Designing a minibinder for a Lactococcus lactis DUF4145 domain-containing protein

Target sequence: METKIYSYHNASYTKFQNITIEVSLKCPYCGLPTAFVNSALIPNSNAGIAPFSHRCPNCENISYSFQITNDKEWKLGSFYPGYISDGIPEILVKHCPNFAHIYSQAQQAEQNGLTDLAGMGYRASIEFLIKDYALAFELDTIDDINKLKSLGPTISHYFNNKRKNKELLTFNAAEVVSIIGNDFTHWNKETNCDLNVLKHYTDIVIKVIEMNFDMKFPTVSRQSR

Starting binder sequence: SKRIEAMIDIIRQLKEMAEEAKARGDRAALRDYKTAMHHARVYLRELRAEAGDPDAPDVDISV

Predicted structure:
């Protein structure tokens, strides 16, 4: 695991004043290098071990560690979650935090062999992505977005324009995610499609929405990396 | 090992903090302490496996 060193100071906990801690370079949920906001979870250490929490400012997910030593230099003993997810596009992590949160949990479920939970998570991530997109592009108020109860109505509300080919293709891809994703929630399977097919169409919808964010918030330096 | 004993004591402290958070209705703190306890059990299992005792019983983390 790649790590970086943080200075840490807690005004209330004398054990943790003017120390350094070692934390993952990347957020294990969104996969991006991040500047964690660190917190000691208890006021003291025991035999040179102390628990910390680490909030990712990009996706707002919380990771955890055990830091080791009772000197000023603390080393990483254990970090939870224990793996780094594949990266979500940085612009979506920034503007679509609800999407980034659930999508990274779906990736974790998949990596742990929890295929049905992963499928449910990928389906839910598309609903959250469309809602985050609607909010960021000021298409609706929060109250109007909250009236949409599931993925199907959400897709129909924002993408159902049968007269525009680009919007029709986005609608078709999102509808495939809805249909296949329902198989992961149902006792009876209707499509007999595997998780990889669901992920493929999920990725198509993600790429289309990422393009819209790139057009709204252009930056040369982020796109050239 | 010293790390195994320390992790058991850390779980005890996290349980106390979780019980206090529950009593005051602090759901965010309760979630953090409960998650840290689950992580502590995973880390304790790893430390025990490294020390040649992978089948030692888990510590109770219920709150």
């Amino acid at each position: 695991m790649e790590t970086k060193i943080y200075s840490y100071h807690n005004a209330s906990y004398t054990k943790f004043q003017n120390i350094t801690i070692e934390v993952s370079l990347k957020c294990p949920y969104c996969g991006l290098p991040t500047a964690f906001v660190n917190s000691a979870l208890i006021p003291n250490s025991n035999a040179g071990i102390a628990p910390f929490s680490h909030r990712c400012p990009n996706c707002e997910n919380i990771s955890y560690s055990f830091q080791i030593t009772n000197d000023k230099e603390w080393k990483l003993g254990s970090f939870y979650p224990g793996y780094i997810s594949d990266g979500i596009p940085e612009i979506l992590v920034k503007h679509c935090p609800n999407f980034a949160h659930i999508y990274s949990q779906a990736q974790q479920a998949e990596q742990n062999g929890l295929t049905d939970l992963a499928g449910m998570g990928y389906r839910a991530s598309i609903e959250f992505l469309i809602k985050d997109y609607a909010l960021a592009f000021e298409l609706d108020t929060i109250d109007d977005i909250n009236k949409l109860k599931s993925l199907g109505p959400t897709i129909s509300h924002y993408f159902n324009n049968k007269r525009k080919n680009k919007e029709l293709l986005t609608f078709n891809a999102a509808e495939v995610v809805s249909i296949i994703g329902n198989d992961f929630t149902h006792w009876n399977k209707e499509t007999n499609c595997d998780l990889n097919v669901l992920k493929h169409y999920t990725d198509i919808v993600i790429k289309v929405i990422e393009m819209n964010f790139d057009m709204k918030f252009p930056t040369v330096s982020r796109q050239s990396r | 090992s010293k790390r195994i004993e320390a992790m058991i004591d850390i779980i005890r402290q996290l349980k106390e903090m979780a019980e206090e958070a529950k009593a005051r209705g602090d759901r965010a703190a309760l979630r953090d302490y409960k998650t840290a306890m689950h992580h502590a059990r995973v880390y304790l299992r790893e430390l025990r496996a490294e020390a040649g005792d992978p089948d030692a019983p888990d510590v109770d983390i219920s709150v």

Every structure and binding outcome here comes from computation, not from experiment.

The first variant, I10F+D32E+A36G, scores far below the starting design. In the original binder, Ile10 on helix 1 rests against target Asn46, Ile49 and Pro51. On helix 2, Asp32 hydrogen-bonds to target Tyr64, while Ala36 only grazes the surface. The variant has no reliable docked structure, and this result cannot separate the effects of the replacements.

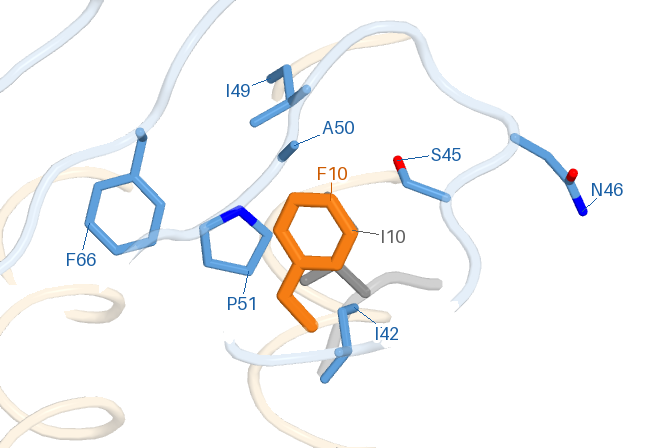
I10F near target Asn46, Ile49 and Pro51, with the old side chain in gray, the new one in orange and target residues in blue. Each close-up shows one of several predicted models, with close polar atoms joined by dashes; only those that persist from model to model count as bonds in the text.

With I10F alone, predicted affinity also falls sharply from the start, and again the binder cannot be placed with confidence. This replacement is therefore enough to cause a large loss. Both side chains are hydrophobic, so the likely problem is shape: a broad, rigid ring may not fit where isoleucine meets target Ile49 and Pro51.

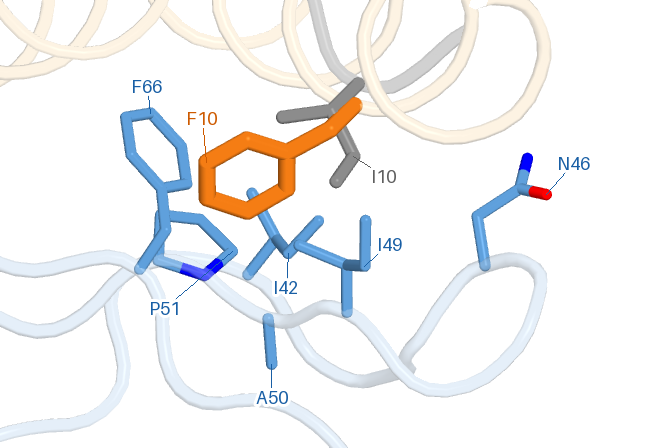
I10F overlaid on the earlier pose, beside target Ile42, Ile49, Pro51 and Phe66.

A40V, on helix 2, is predicted to destabilize the starting complex severely. Binder Ala40 sits directly against target Phe66, and no dependable pose emerges with valine. Its extra methyl groups probably crowd a spot where the helix comes close to the target.

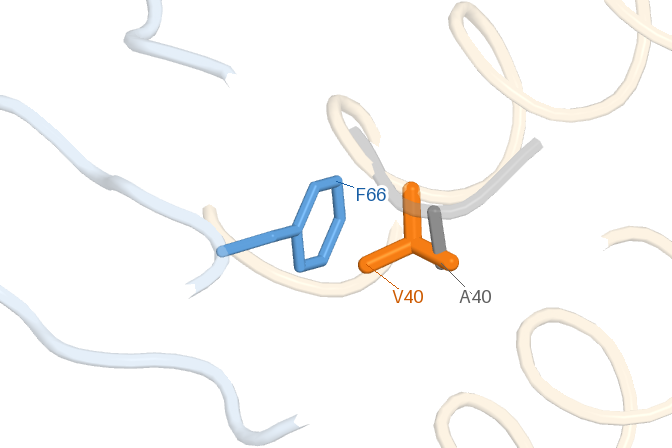
A40V next to target Phe66.

H39F scores above the starting design and becomes the running best. Binder His39 contacts target Ser65, Phe66, Phe79 and Tyr80 and hydrogen-bonds to Ser78. Phenylalanine gives up that bond and settles among target Tyr64, Phe66, Tyr80 and Pro81. The binder shifts, bringing its Ala36 against target Tyr64 and its Val42 and Tyr43 against target Tyr80. This largely aromatic patch seems to suit a nonpolar ring better than a polar one.

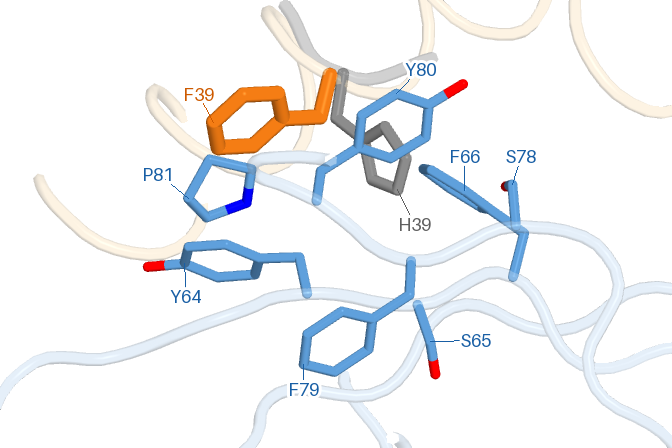
H39F among target Tyr64, Phe66, Ser78, Tyr80 and Pro81.

Adding A40K to the H39F design makes predicted affinity fall steeply. No trustworthy pose remains once a long, charged side chain replaces the methyl group facing target Phe66. Together with the valine result, this suggests there is little room here.

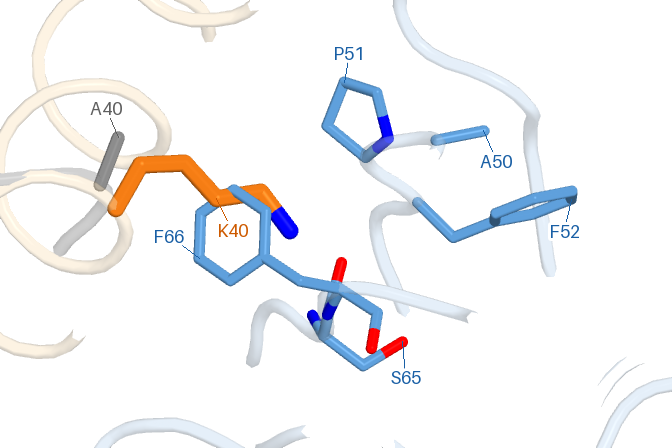
A40K superimposed on the earlier pose, near target Pro51, Phe52 and Phe66.

D32R+Y33A+Y43K scores far below the running best. It reverses the charge of a hydrogen-bond partner of target Tyr64, removes the ring touching target Leu41, and puts lysine where binder Tyr43 lies across target Phe66, Gly77, Ser78 and Tyr80. Any of these could hurt, and the modelled complex is too uncertain to say which does.

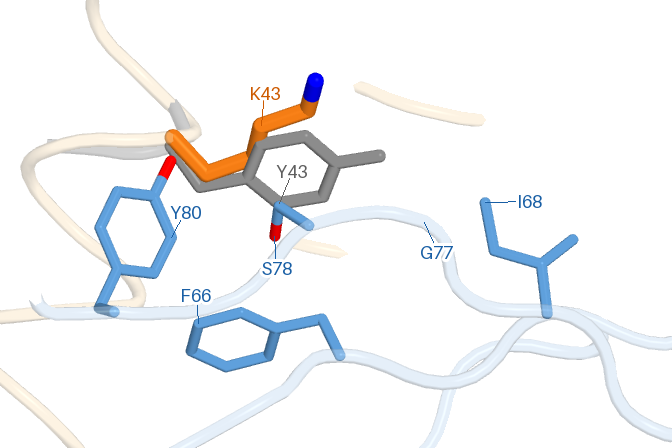
Y43K placed on the earlier pose, with target Phe66, Gly77, Ser78 and Tyr80.

A6Y, on helix 1, is predicted to stabilize the complex and joins H39F in the running best. Binder Ala6 touches target Asn46 and Ile49, whereas tyrosine lies along the target loop at Ala47 and Gly48 and still reaches Ile49. The pose adjusts, so binder Met17 meets target Ile42 and binder Asp9 loses its hydrogen bond to target Asn46. The small loop residues plausibly leave an open surface for a flat ring to cover.

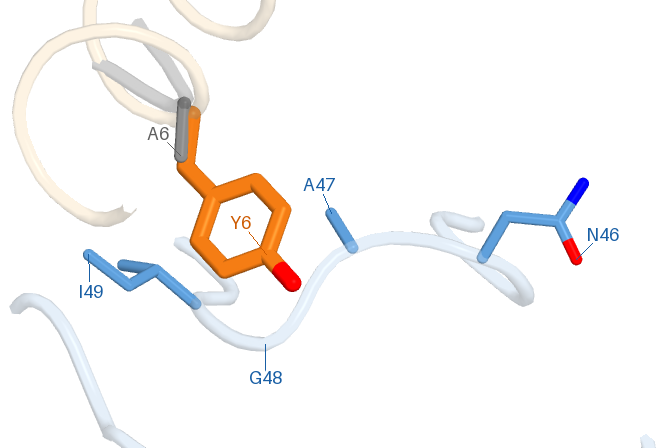
A6Y alongside target Asn46, Ala47, Gly48 and Ile49.

With Y43A, predicted affinity falls relative to the running best, so the tyrosine stays. Alanine still touches target Tyr80, but the backbone hydrogen bond to it disappears, as do the contacts with target Phe66, Gly77 and Ser78. The large ring appears useful for spanning these strand residues.

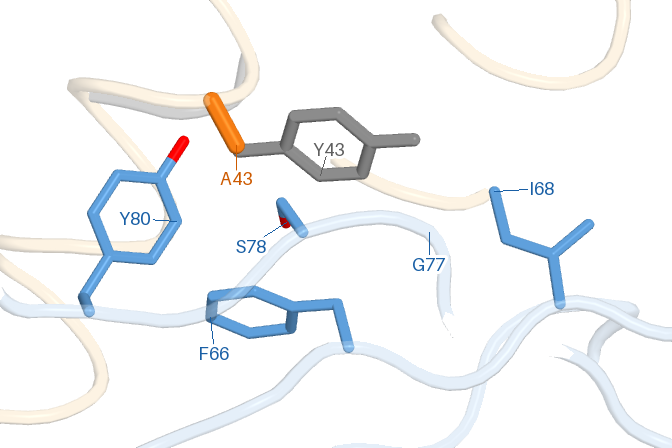
Y43A facing target Phe66, Gly77, Ser78 and Tyr80.

T35I scores about level with the running best and is not kept. On helix 2, isoleucine preserves threonine's contact with target Tyr64 and also reaches target Asn112, but the added hydrophobic bulk brings no evident benefit.

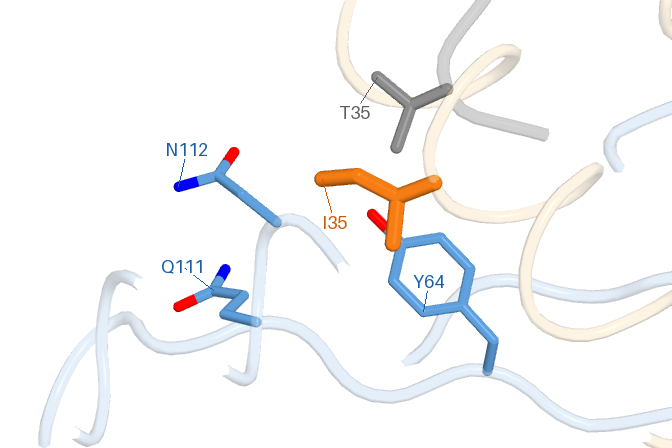
T35I with target Tyr64, Gln111 and Asn112.

For T35N+H38F+A40G, predicted affinity rises, and all three replacements enter the running best. Binder Asn35 adds a hydrogen bond to target Tyr64, position 38 has no consistent target contact before or after, and Gly40 only brushes target Phe66. Elsewhere, binder Ile10, Leu14 and Asp32 gain packing against target Ala47, Pro51 and Tyr64, respectively, while binder Arg3, Ala36 and Phe39 lose it against target Ile68, Tyr64 and Phe66. The new hydrogen bond or the extra room at position 40 could help, but no single replacement can be credited.

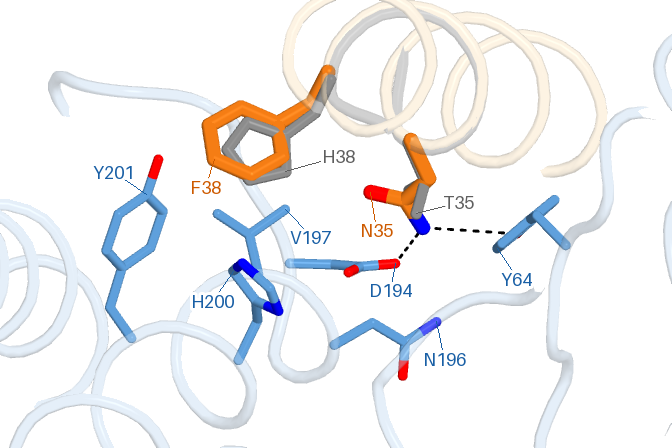
H38F and T35N, with the old binder overlaid on the new pose, near target Tyr64, Val197, His200 and Tyr201.

E46A leaves predicted affinity essentially unchanged, and the running best stands. Helix 2 loses the hydrogen bond from Glu46 to target Tyr80, while binder Arg3 regains contact with target Ile68. That bond either contributes little or is compensated for.

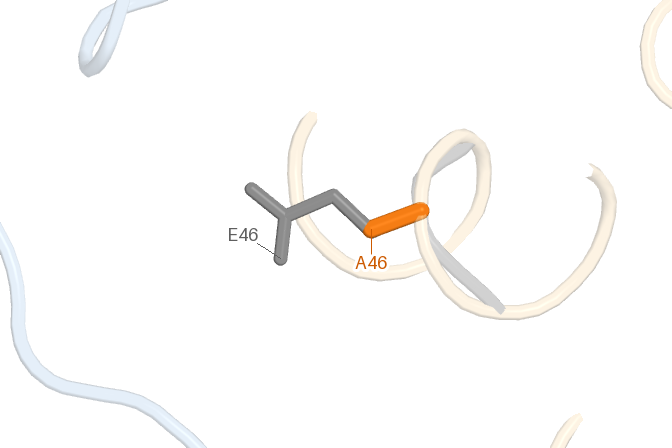
E46A, with the old binder overlaid on the new pose and no target residue near enough to show.

M17V+D32L+N35H scores on a par with the running best and is set aside. Binder Val17 loses methionine's contact with target Ile42. Binder Leu32 trades a hydrogen bond for packing against target Leu41, Ile62 and Tyr64, and binder His35 maintains asparagine's bond to that tyrosine. As the pose shifts, binder Ile10 leaves target Ile42 and binder Leu14 leaves target Pro51. Gains on helix 2 may be offsetting losses on helix 1.

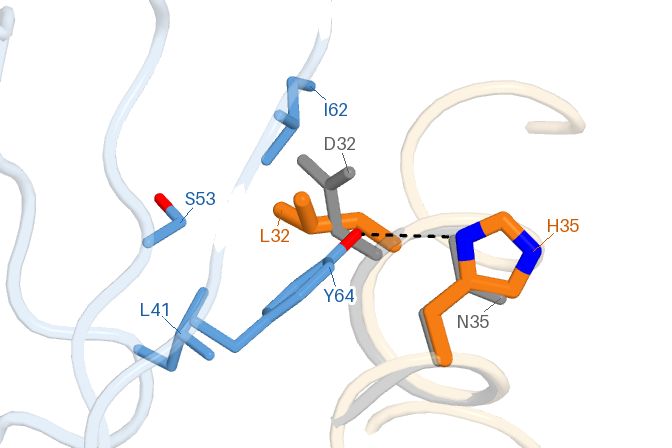
D32L and N35H near target Leu41, Ile62 and Tyr64, with the old binder aligned to the new pose.

I10F, now made on the running best, is predicted to destabilize the complex strongly. Binder Ile10 nestles among target Ile42, Ala47, Ile49 and Pro51. Phenylalanine exchanges the Ala47 and Ile49 contacts for target Leu41 and Phe66, while binder Tyr6 loses target Gly48 and binder Leu14 loses target Pro51. The ring seems to disturb how helix 1 sits, which would fit the earlier I10F results.

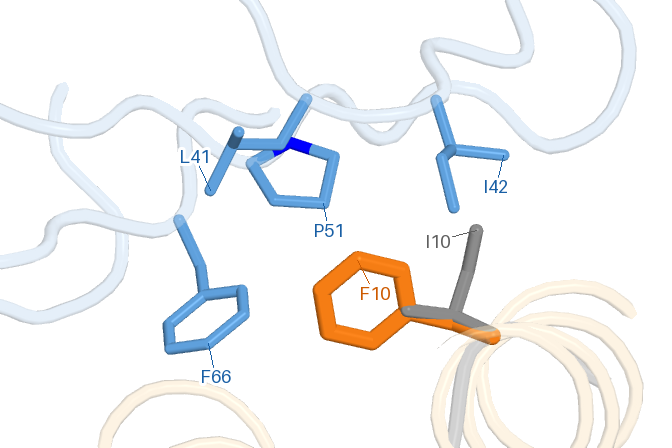
I10F among target Leu41, Ile42, Pro51 and Phe66, with the old binder superimposed on the new pose.

R3K+R31K+D32E makes no appreciable difference to predicted affinity and is not carried forward. Each replacement preserves charge. Binder Lys3 keeps arginine's contact with target Ile49 and adds Ile68, while position 31 stays at the fringe of the interface. Binder Glu32 leaves target Tyr64 to hydrogen-bond with Ser53 and touch Ile62, apparently an acceptable alternative in this combination.

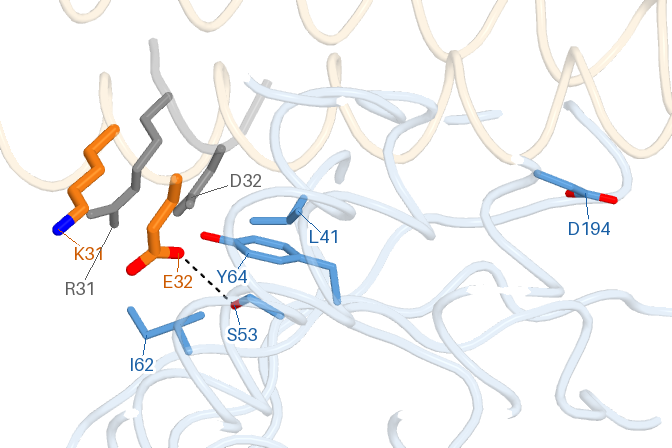
D32E and R31K beside target Ser53, Ile62 and Tyr64.

D32H scores below the running best. Histidine retains a hydrogen bond to target Tyr64 but leans on target Ile62 instead of the tyrosine. The contacts do not readily explain the drop: in combinations that scored level, glutamate also left that tyrosine, and leucine also removed the negative charge.

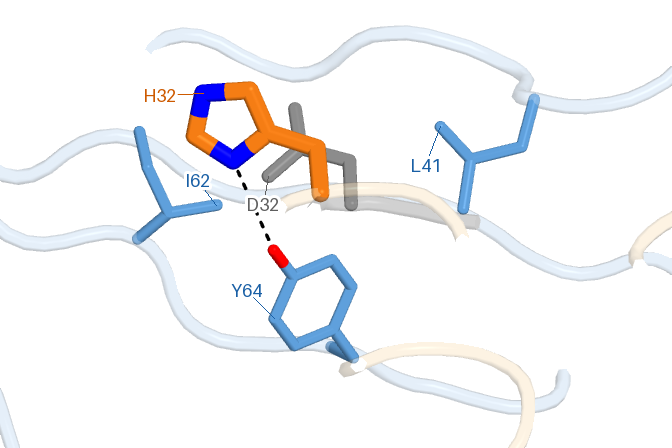
D32H with target Leu41, Ile62 and Tyr64.

The best design overall is A6Y+T35N+H38F+H39F+A40G, which scores far above the start and has a confidently predicted interface.

Final sequence: SKRIEYMIDIIRQLKEMAEEAKARGDRAALRDYKNAMFFGRVYLRELRAEAGDPDAPDVDISV

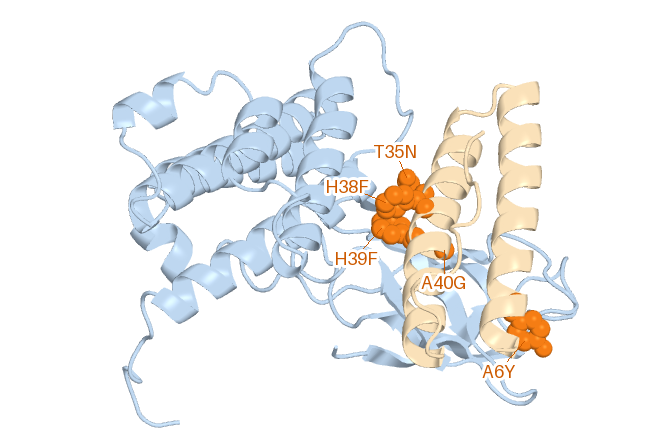
The final complex, with the target in pale blue, the binder in pale orange and side chains that differ from the start as orange spheres.

For this target, the predictions favor a mostly hydrophobic, closely fitted face on two helices. On helix 1, that means tyrosine at position 6 over target Ala47 to Ile49 and isoleucine at position 10 against target Ile49 and Pro51, with binder Met7, Leu14 and Met17 extending the nonpolar surface. On helix 2, they favor phenylalanine at position 39 and tyrosine at position 43, against the target's aromatic patch of Tyr64, Phe66 and Tyr80, and a residue as small as alanine or glycine at position 40.

Binder Asp32 and Asn35 supply hydrogen bonds to target Tyr64, though both positions accept some alternatives, and binder Glu46 looks dispensable. The predictions argue against phenylalanine at position 10, valine or lysine at 40, histidine at 32, and removing the ring at 43.